The target is a DUF2237 domain-containing protein.

Target sequence: MTDSEDRNVEGDALEPCSTDPETGYLRDGNCRHLARDPGRHEVCAVLTDEFLSFSRAQGNDLVTPRPEMNFPGLEPGDRWCLCLPRWIEAKAAGVAPPVVLAATNESVLEAVDHETLREYAAD

Starting nanobody (VHH), numbered sequentially along the chain: EVQLVESGGGLVQPGGSLRLSCAASGFLIFLYWMSWVRQAPGKGLEWIGRIDTDGDTEYNPSLKSLVTISRDNSKNTLYLQMNSLRAEDTATYYCARENIDEPGLKTYFSIWGQGTTVTVSS

The predicted pose of the binder on its target:
């Protein structure tokens, strides 16, 4: 049985973003595009201290663990499937974290052109 | 500087129609699930419907025949068309941005407008 397979922004099969911490809307390590995902957890980002501080200031606290929600709390260097709108907010503020293109969903190209994403490539 | 501003409310006769607008600033509405919610005087909040990021709509079954939600991405504006209005549709109407932050957080909606009042009276 073939899965419905997402593609990355390079046009290849979407690669896993992270399994430690286990990320993605489904917590399966992948930045999938899902109709039921209001956050569009499609950008695989390498988190930075600057972004995490900014995100917390914007009301999206990614640092504090929430064990009751199976959310481990994140640290600089972690890879995480960020909500697309939150990454765009960070970019507008000059603090967007680097992205892992191979693990970032092609659906992101609806809002952010490929050349812009390459400027933020982690590799 | 994220803001939602509703407009288009007012006094309307029973059987009439009205289109409400919700102008968004500080974010792109096509990146979020956007909803309309209303509150009749002395009553609780009633969800009207939503438009998702793919442009698909879903409605409260009790209101489905009366309302249509749309958006104009170039104007960053959400719309609520209401038809065949009745006195019971008198309410304050809000647009709201659905919460996208990690599951289990606080509320269904992260940003609310101030509301626009619709009065249906003969």

All structures and binding outcomes described here are computational predictions, and none has been measured.

## Round 1: Asp101Arg

With Asp101Arg in CDR3, the binder's predicted association with the target deteriorated. Asp101 had rested against target Asn60 and formed a salt bridge with target Arg86. The variant could not be placed reliably, but reversing the charge plausibly turned that attraction into repulsion.

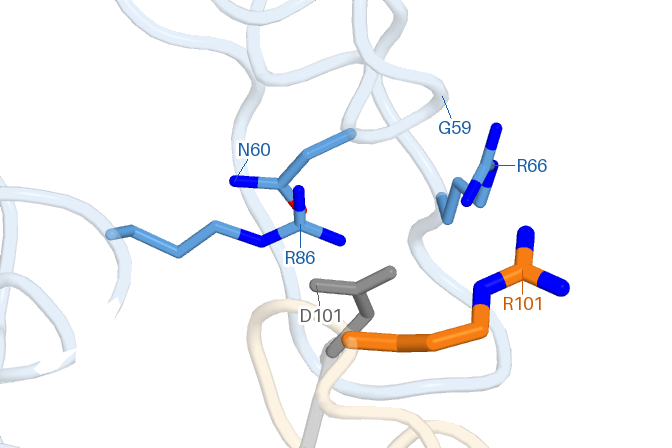
Asp101Arg, with the old side chain in gray, the new one in orange, and target Gly59, Asn60, Arg66 and Arg86 in blue. Here and below, any dashes link polar atoms that lie close in one sampled model; some don't hold up in repeat predictions, and the text doesn't count them.

## Round 2: Phe30Tyr

Engineering Phe30Tyr into CDR1 left the binder an essentially unchanged partner in the prediction. Phe30 had leaned on target Glu110, whereas tyrosine only grazed Glu110 and Ala111. The added hydroxyl apparently found nothing useful on this helix, and phenylalanine stayed.

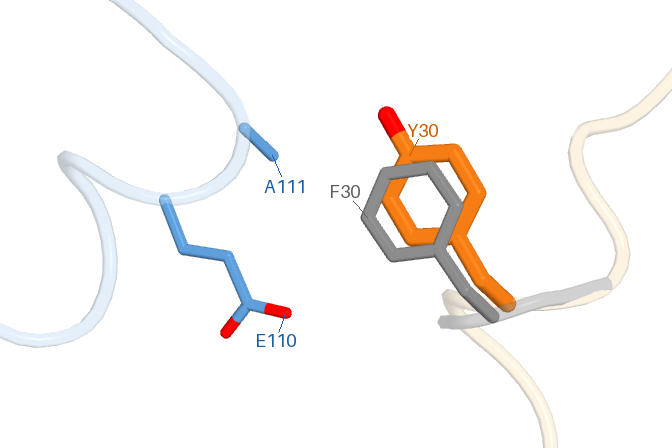
Phe30Tyr beside target Glu110 and Ala111.

## Round 3: Tyr32Leu

For the binder carrying Tyr32Leu in CDR1, modelled association was strongly disfavored relative to the best design so far. Tyr32 had lain against target Pro85, and aromatic faces often pair well with proline rings. The variant's binding geometry was uncertain, but the loss suggested that a branched hydrophobic side chain could not replace the ring.

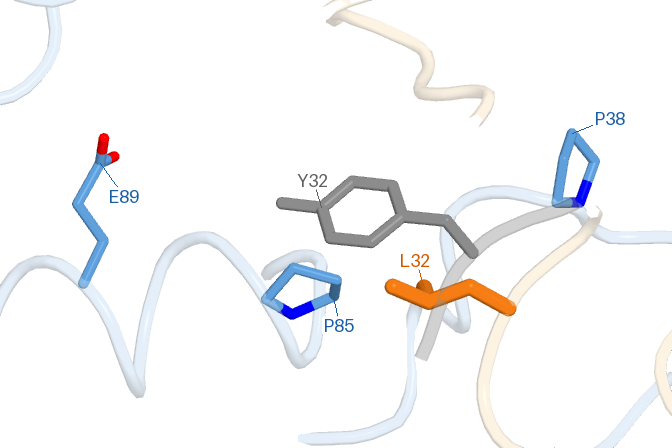
Tyr32Leu with target Pro38, Pro85 and Glu89.

## Round 4: Leu31Met

The Leu31Met variant was predicted to bind less tightly than the best design so far. In CDR1, Leu31 had contacted target Pro85, while methionine also reached Leu84, Ile88 and Ala111. These wider contacts did not explain the decline, although holding a more flexible side chain still may have carried a cost.

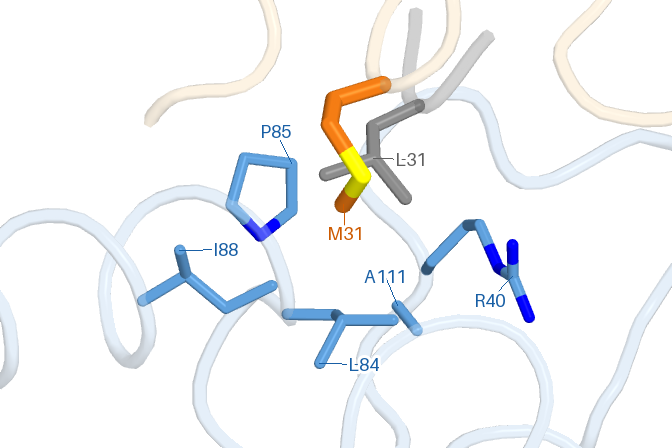
Leu31Met among target Leu84, Pro85, Ile88 and Ala111.

## Round 5: Leu105Met

With Leu105Met in CDR3, computed association seemed to hold. Leu105 had only brushed target Arg66, and methionine made no lasting contact. Exchanging hydrophobic side chains probably mattered little at so loosely engaged a position, and leucine was retained.

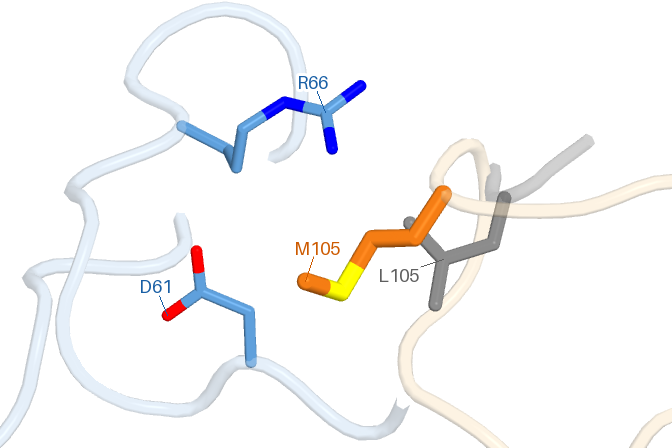
Leu105Met with target Asp61 and Arg66.

## Round 6: Arg97Ser

Introducing Arg97Ser made the binder a looser predicted partner. Arg97, at the base of CDR3, had no persistent contact with the target, and the variant gave no dependable binding arrangement, so contacts offered no explanation. The arginine may have supported the shape of the loop.

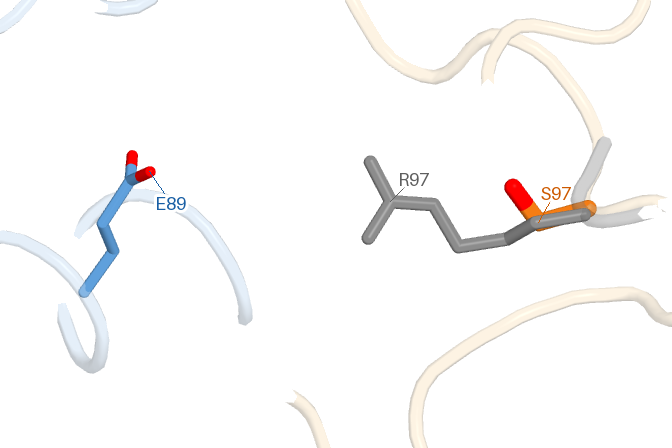
Arg97Ser with target Glu89.

## Round 7: Tyr32Lys

For the Tyr32Lys binder, predicted association fell far below that of the best design so far. The substitution removed the ring that had met target Pro85, and where the lysine would settle remained unclear. A flexible, charged chain was presumably a poor match for the nonpolar proline.

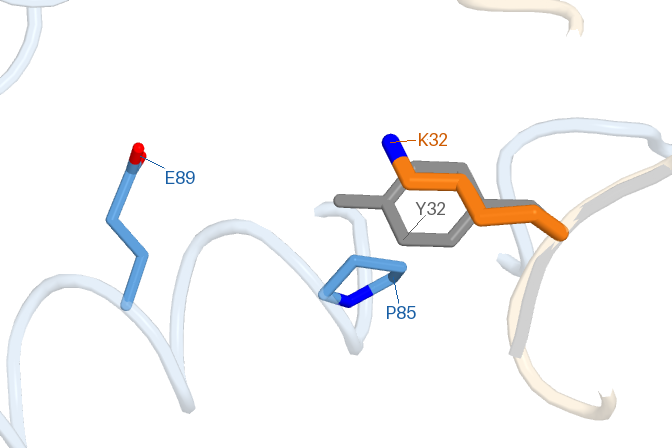
Tyr32Lys with target Pro85 and Glu89.

## Round 8: Tyr32Ser

The Tyr32Ser variant was computed to bind much less tightly than the best design so far. No trustworthy model of the complex emerged, but serine was probably too small to cover target Pro85 as tyrosine had. Hydrophobic, charged and small polar replacements had all fared badly, pointing to a need for tyrosine's ring, its hydroxyl or both.

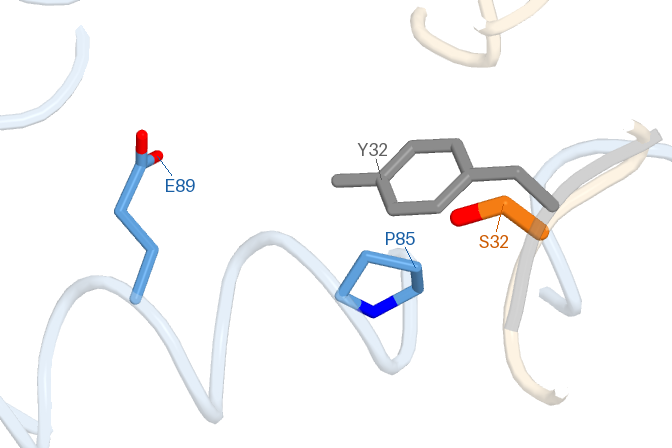
Tyr32Ser with target Pro85 and Glu89.

## Round 9: Phe30Asn

With Phe30Asn, modelled association stayed about level. Asparagine gave up the contact with target Glu110, and binder Asp54 came close to that same like-charged residue. Neither change seemed costly, suggesting that the ring at position 30 contributed little. The starting sequence remained the best design so far.

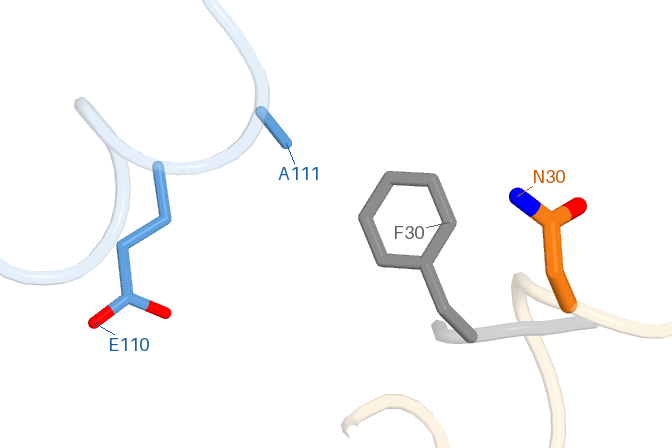
Phe30Asn with target Glu110 and Ala111.

## Round 10: Asp54Glu

Building Asp54Glu into CDR2 gave a partner of about the same predicted strength. Asp54 had scarcely reached target His33, while the longer glutamate hydrogen-bonded to it and lay against target Ala35. Binder Glu102 also gained contact with target Leu62. The additions brought no clear benefit, perhaps because exposed hydrogen bonds compete with water, and the substitution was not kept.

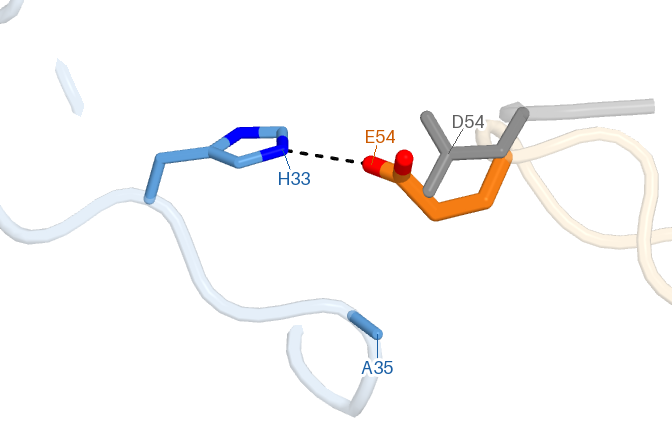
Asp54Glu beside target His33 and Ala35.

## Round 11: Thr53Val

For the binder carrying Thr53Val in CDR2, computed association was disfavored relative to the best design so far. Thr53 had sat against target Arg40, and the variant's placement was unresolved. Valine is similar in shape but has a methyl in place of the hydroxyl, so polarity may have mattered beside the charged arginine.

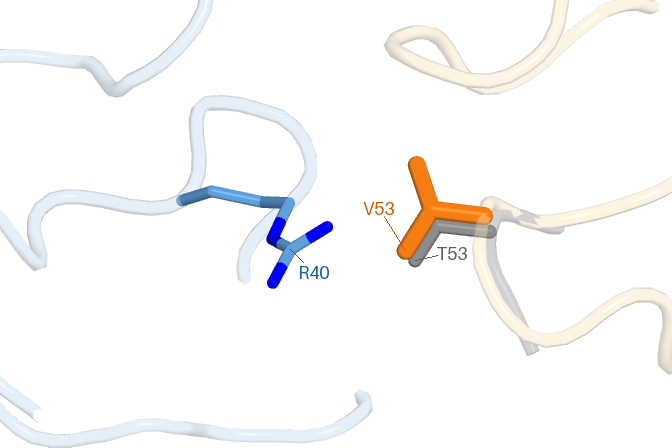
Thr53Val with target Arg40.

## Round 12: Pro103Val

The Pro103Val variant was predicted to bind far more tightly and became the best design so far. In CDR3, Pro103 had only skimmed target Met69. Valine nestled against target Arg66 and Phe71, and its backbone hydrogen-bonded to target Arg27.

Its binder neighbors shifted too. Asp101 switched its salt bridge from target Arg86 to Arg66, and Ile100 left target Pro85. Glu102 exchanged its salt bridge with target Arg27 for a backbone hydrogen bond, and gained a hydrogen bond to target Asn60. Proline restricts the backbone and lacks an amide hydrogen, so replacing it may have let the whole loop settle into a better fit.

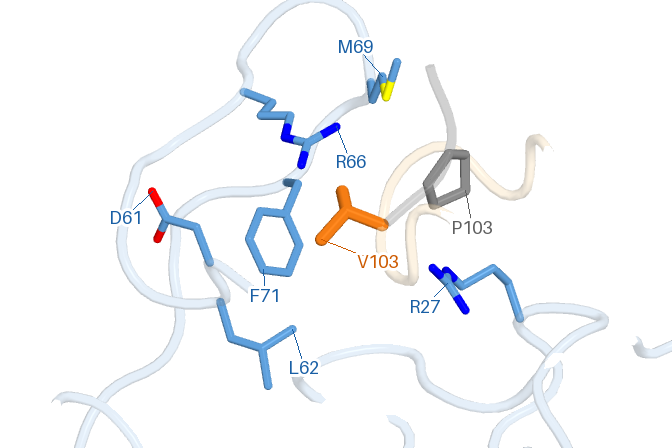
Pro103Val, with the old binder laid onto the new pose, near target Arg27, Arg66, Met69 and Phe71.

## Round 13: Trp33Phe

With Trp33Phe in CDR1, predicted association weakened. Trp33 had spanned target Arg36, Asp37 and Pro38, whereas phenylalanine no longer reached Arg36. The smaller ring probably covered this loop less well, and a new contact between binder Glu102 and target Leu82 did not appear to compensate.

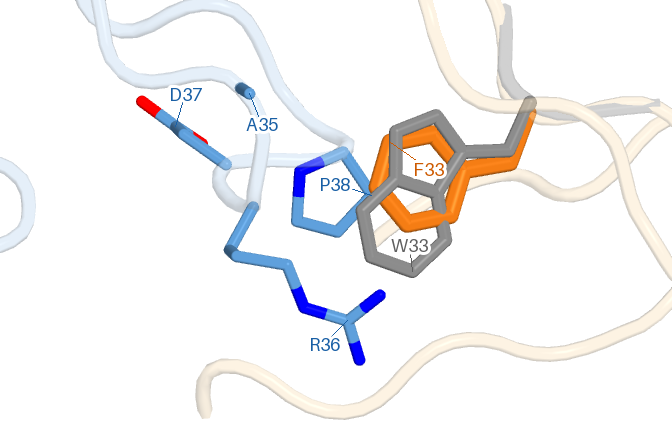
Trp33Phe along target Ala35, Arg36, Asp37 and Pro38.

## Round 14: Glu102Trp

Engineering Glu102Trp into CDR3 made the binder a far looser partner in the model. Glu102 had fitted among target His41, Asn60, Leu62 and Cys83, with hydrogen bonds to Asn60, Trp80 and the Cys83 backbone, while its own backbone bonded to Arg27. Tryptophan instead lay against target Asp61 and Arg66, and binder Asp101 lost its salt bridge to Arg66. The bulky ring apparently could not take over the carboxylate's polar network.

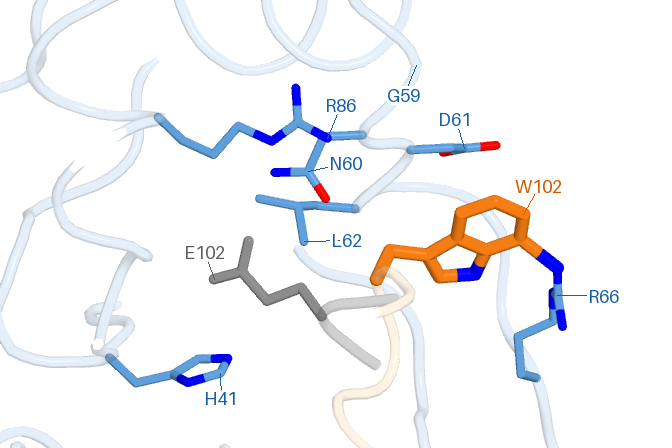
Glu102Trp with target His41, Asn60, Asp61, Leu62 and Arg66.

## Round 15: Gly104Ser

For the binder carrying Gly104Ser in CDR3, predicted association was favored over the best design so far, and the substitution was carried forward. Gly104 had lightly touched target Arg66 and Met69, and serine merely grazed Met69.

Binder Glu102, however, regained its salt bridge with target Arg27, traded packing against His41 for a hydrogen bond, and settled against Trp80. It lost its hydrogen bond to target Asn60, and binder Asp101 lost its salt bridge to target Arg66. Serine is less flexible than glycine, so it may have helped indirectly by steadying the loop.

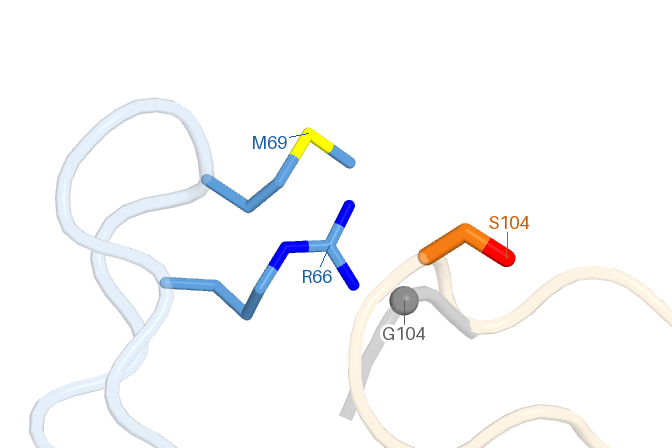
Gly104Ser with target Arg66 and Met69.

## Round 16: Asp52Leu

The Asp52Leu variant was computed to bind more tightly than the best design so far and replaced it. In CDR2, Asp52 had made only glancing contact with target Ala35, while leucine rested against target Arg36. Arginine offers a hydrocarbon stem as well as a charge, which may explain why a nonpolar neighbor suited it.

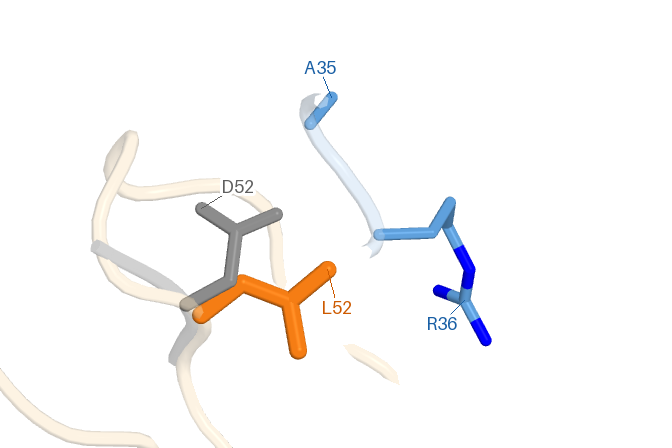
Asp52Leu beside target Ala35 and Arg36.

## Round 17: Ile100Leu

With Ile100Leu in CDR3, modelled association seemed to hold. Leucine preserved isoleucine's contacts with target Pro38, Gly39 and His41 but lost the one with Tyr25. This patch apparently accepted either branching pattern, and isoleucine stayed.

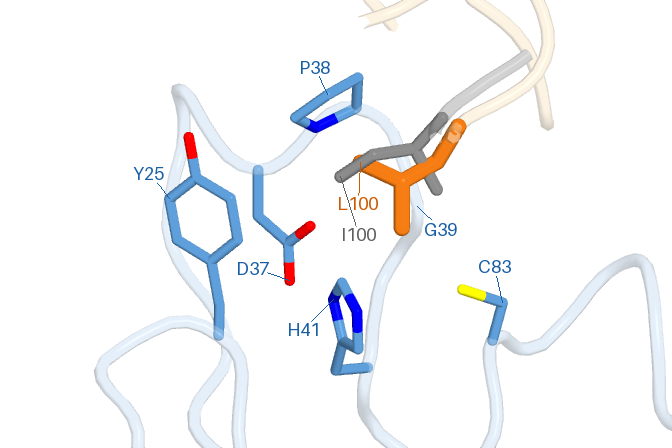
Ile100Leu among target Tyr25, Pro38, Gly39 and His41.

## The best design overall

The highest-ranked design combined Asp52Leu, Pro103Val and Gly104Ser. It was predicted to bind far better than the starting nanobody, and its interface was modelled with confidence.

Final sequence: EVQLVESGGGLVQPGGSLRLSCAASGFLIFLYWMSWVRQAPGKGLEWIGRILTDGDTEYNPSLKSLVTISRDNSKNTLYLQMNSLRAEDTATYYCARENIDEVSLKTYFSIWGQGTTVTVSS

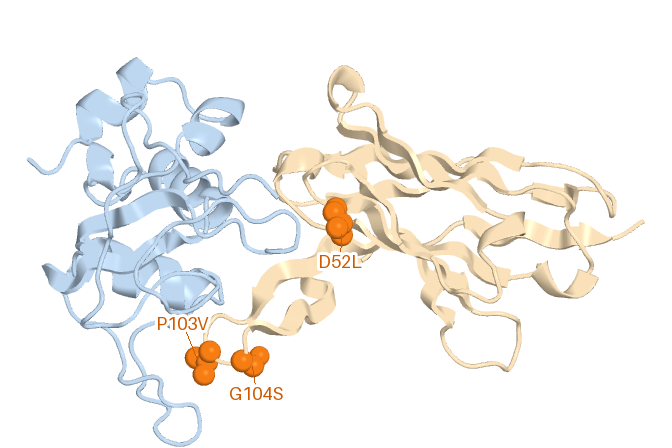
The whole final complex, with the target in pale blue, the binder in pale orange and the side chains that differ from the start as orange spheres.

## What the predictions favored

In CDR3, the predictions favored glutamate at position 102, which in the final model paired with target Arg27, hydrogen-bonded to His41 and lay against Leu62 and Trp80. They preferred valine over proline at 103, against target Arg66, Met69 and Phe71, and serine over glycine at 104. Either isoleucine or leucine served at 100, over target Pro38, Gly39 and His41.

In CDR1, they favored Leu31 and the aromatic Tyr32 against target Pro85, and the broad ring of Trp33 across target Arg36 and Pro38. In CDR2, they favored nonpolar Leu52 beside target Arg36, which also formed a salt bridge with binder Glu58, and polar Thr53 beside target Arg40. Binder positions 30, 54 and 105 tolerated the substitutions tried, although 105 was tested before it came to rest on target Tyr25 and Arg27.

The predictions argued against nonaromatic residues at binder position 32, a smaller ring at 33, tryptophan at 102, methionine at 31, valine at 53, charge reversal at 101 and serine in place of Arg97. Extra contacts alone did not ensure better predicted binding, and the largest gain accompanied a rearrangement of contacts along CDR3.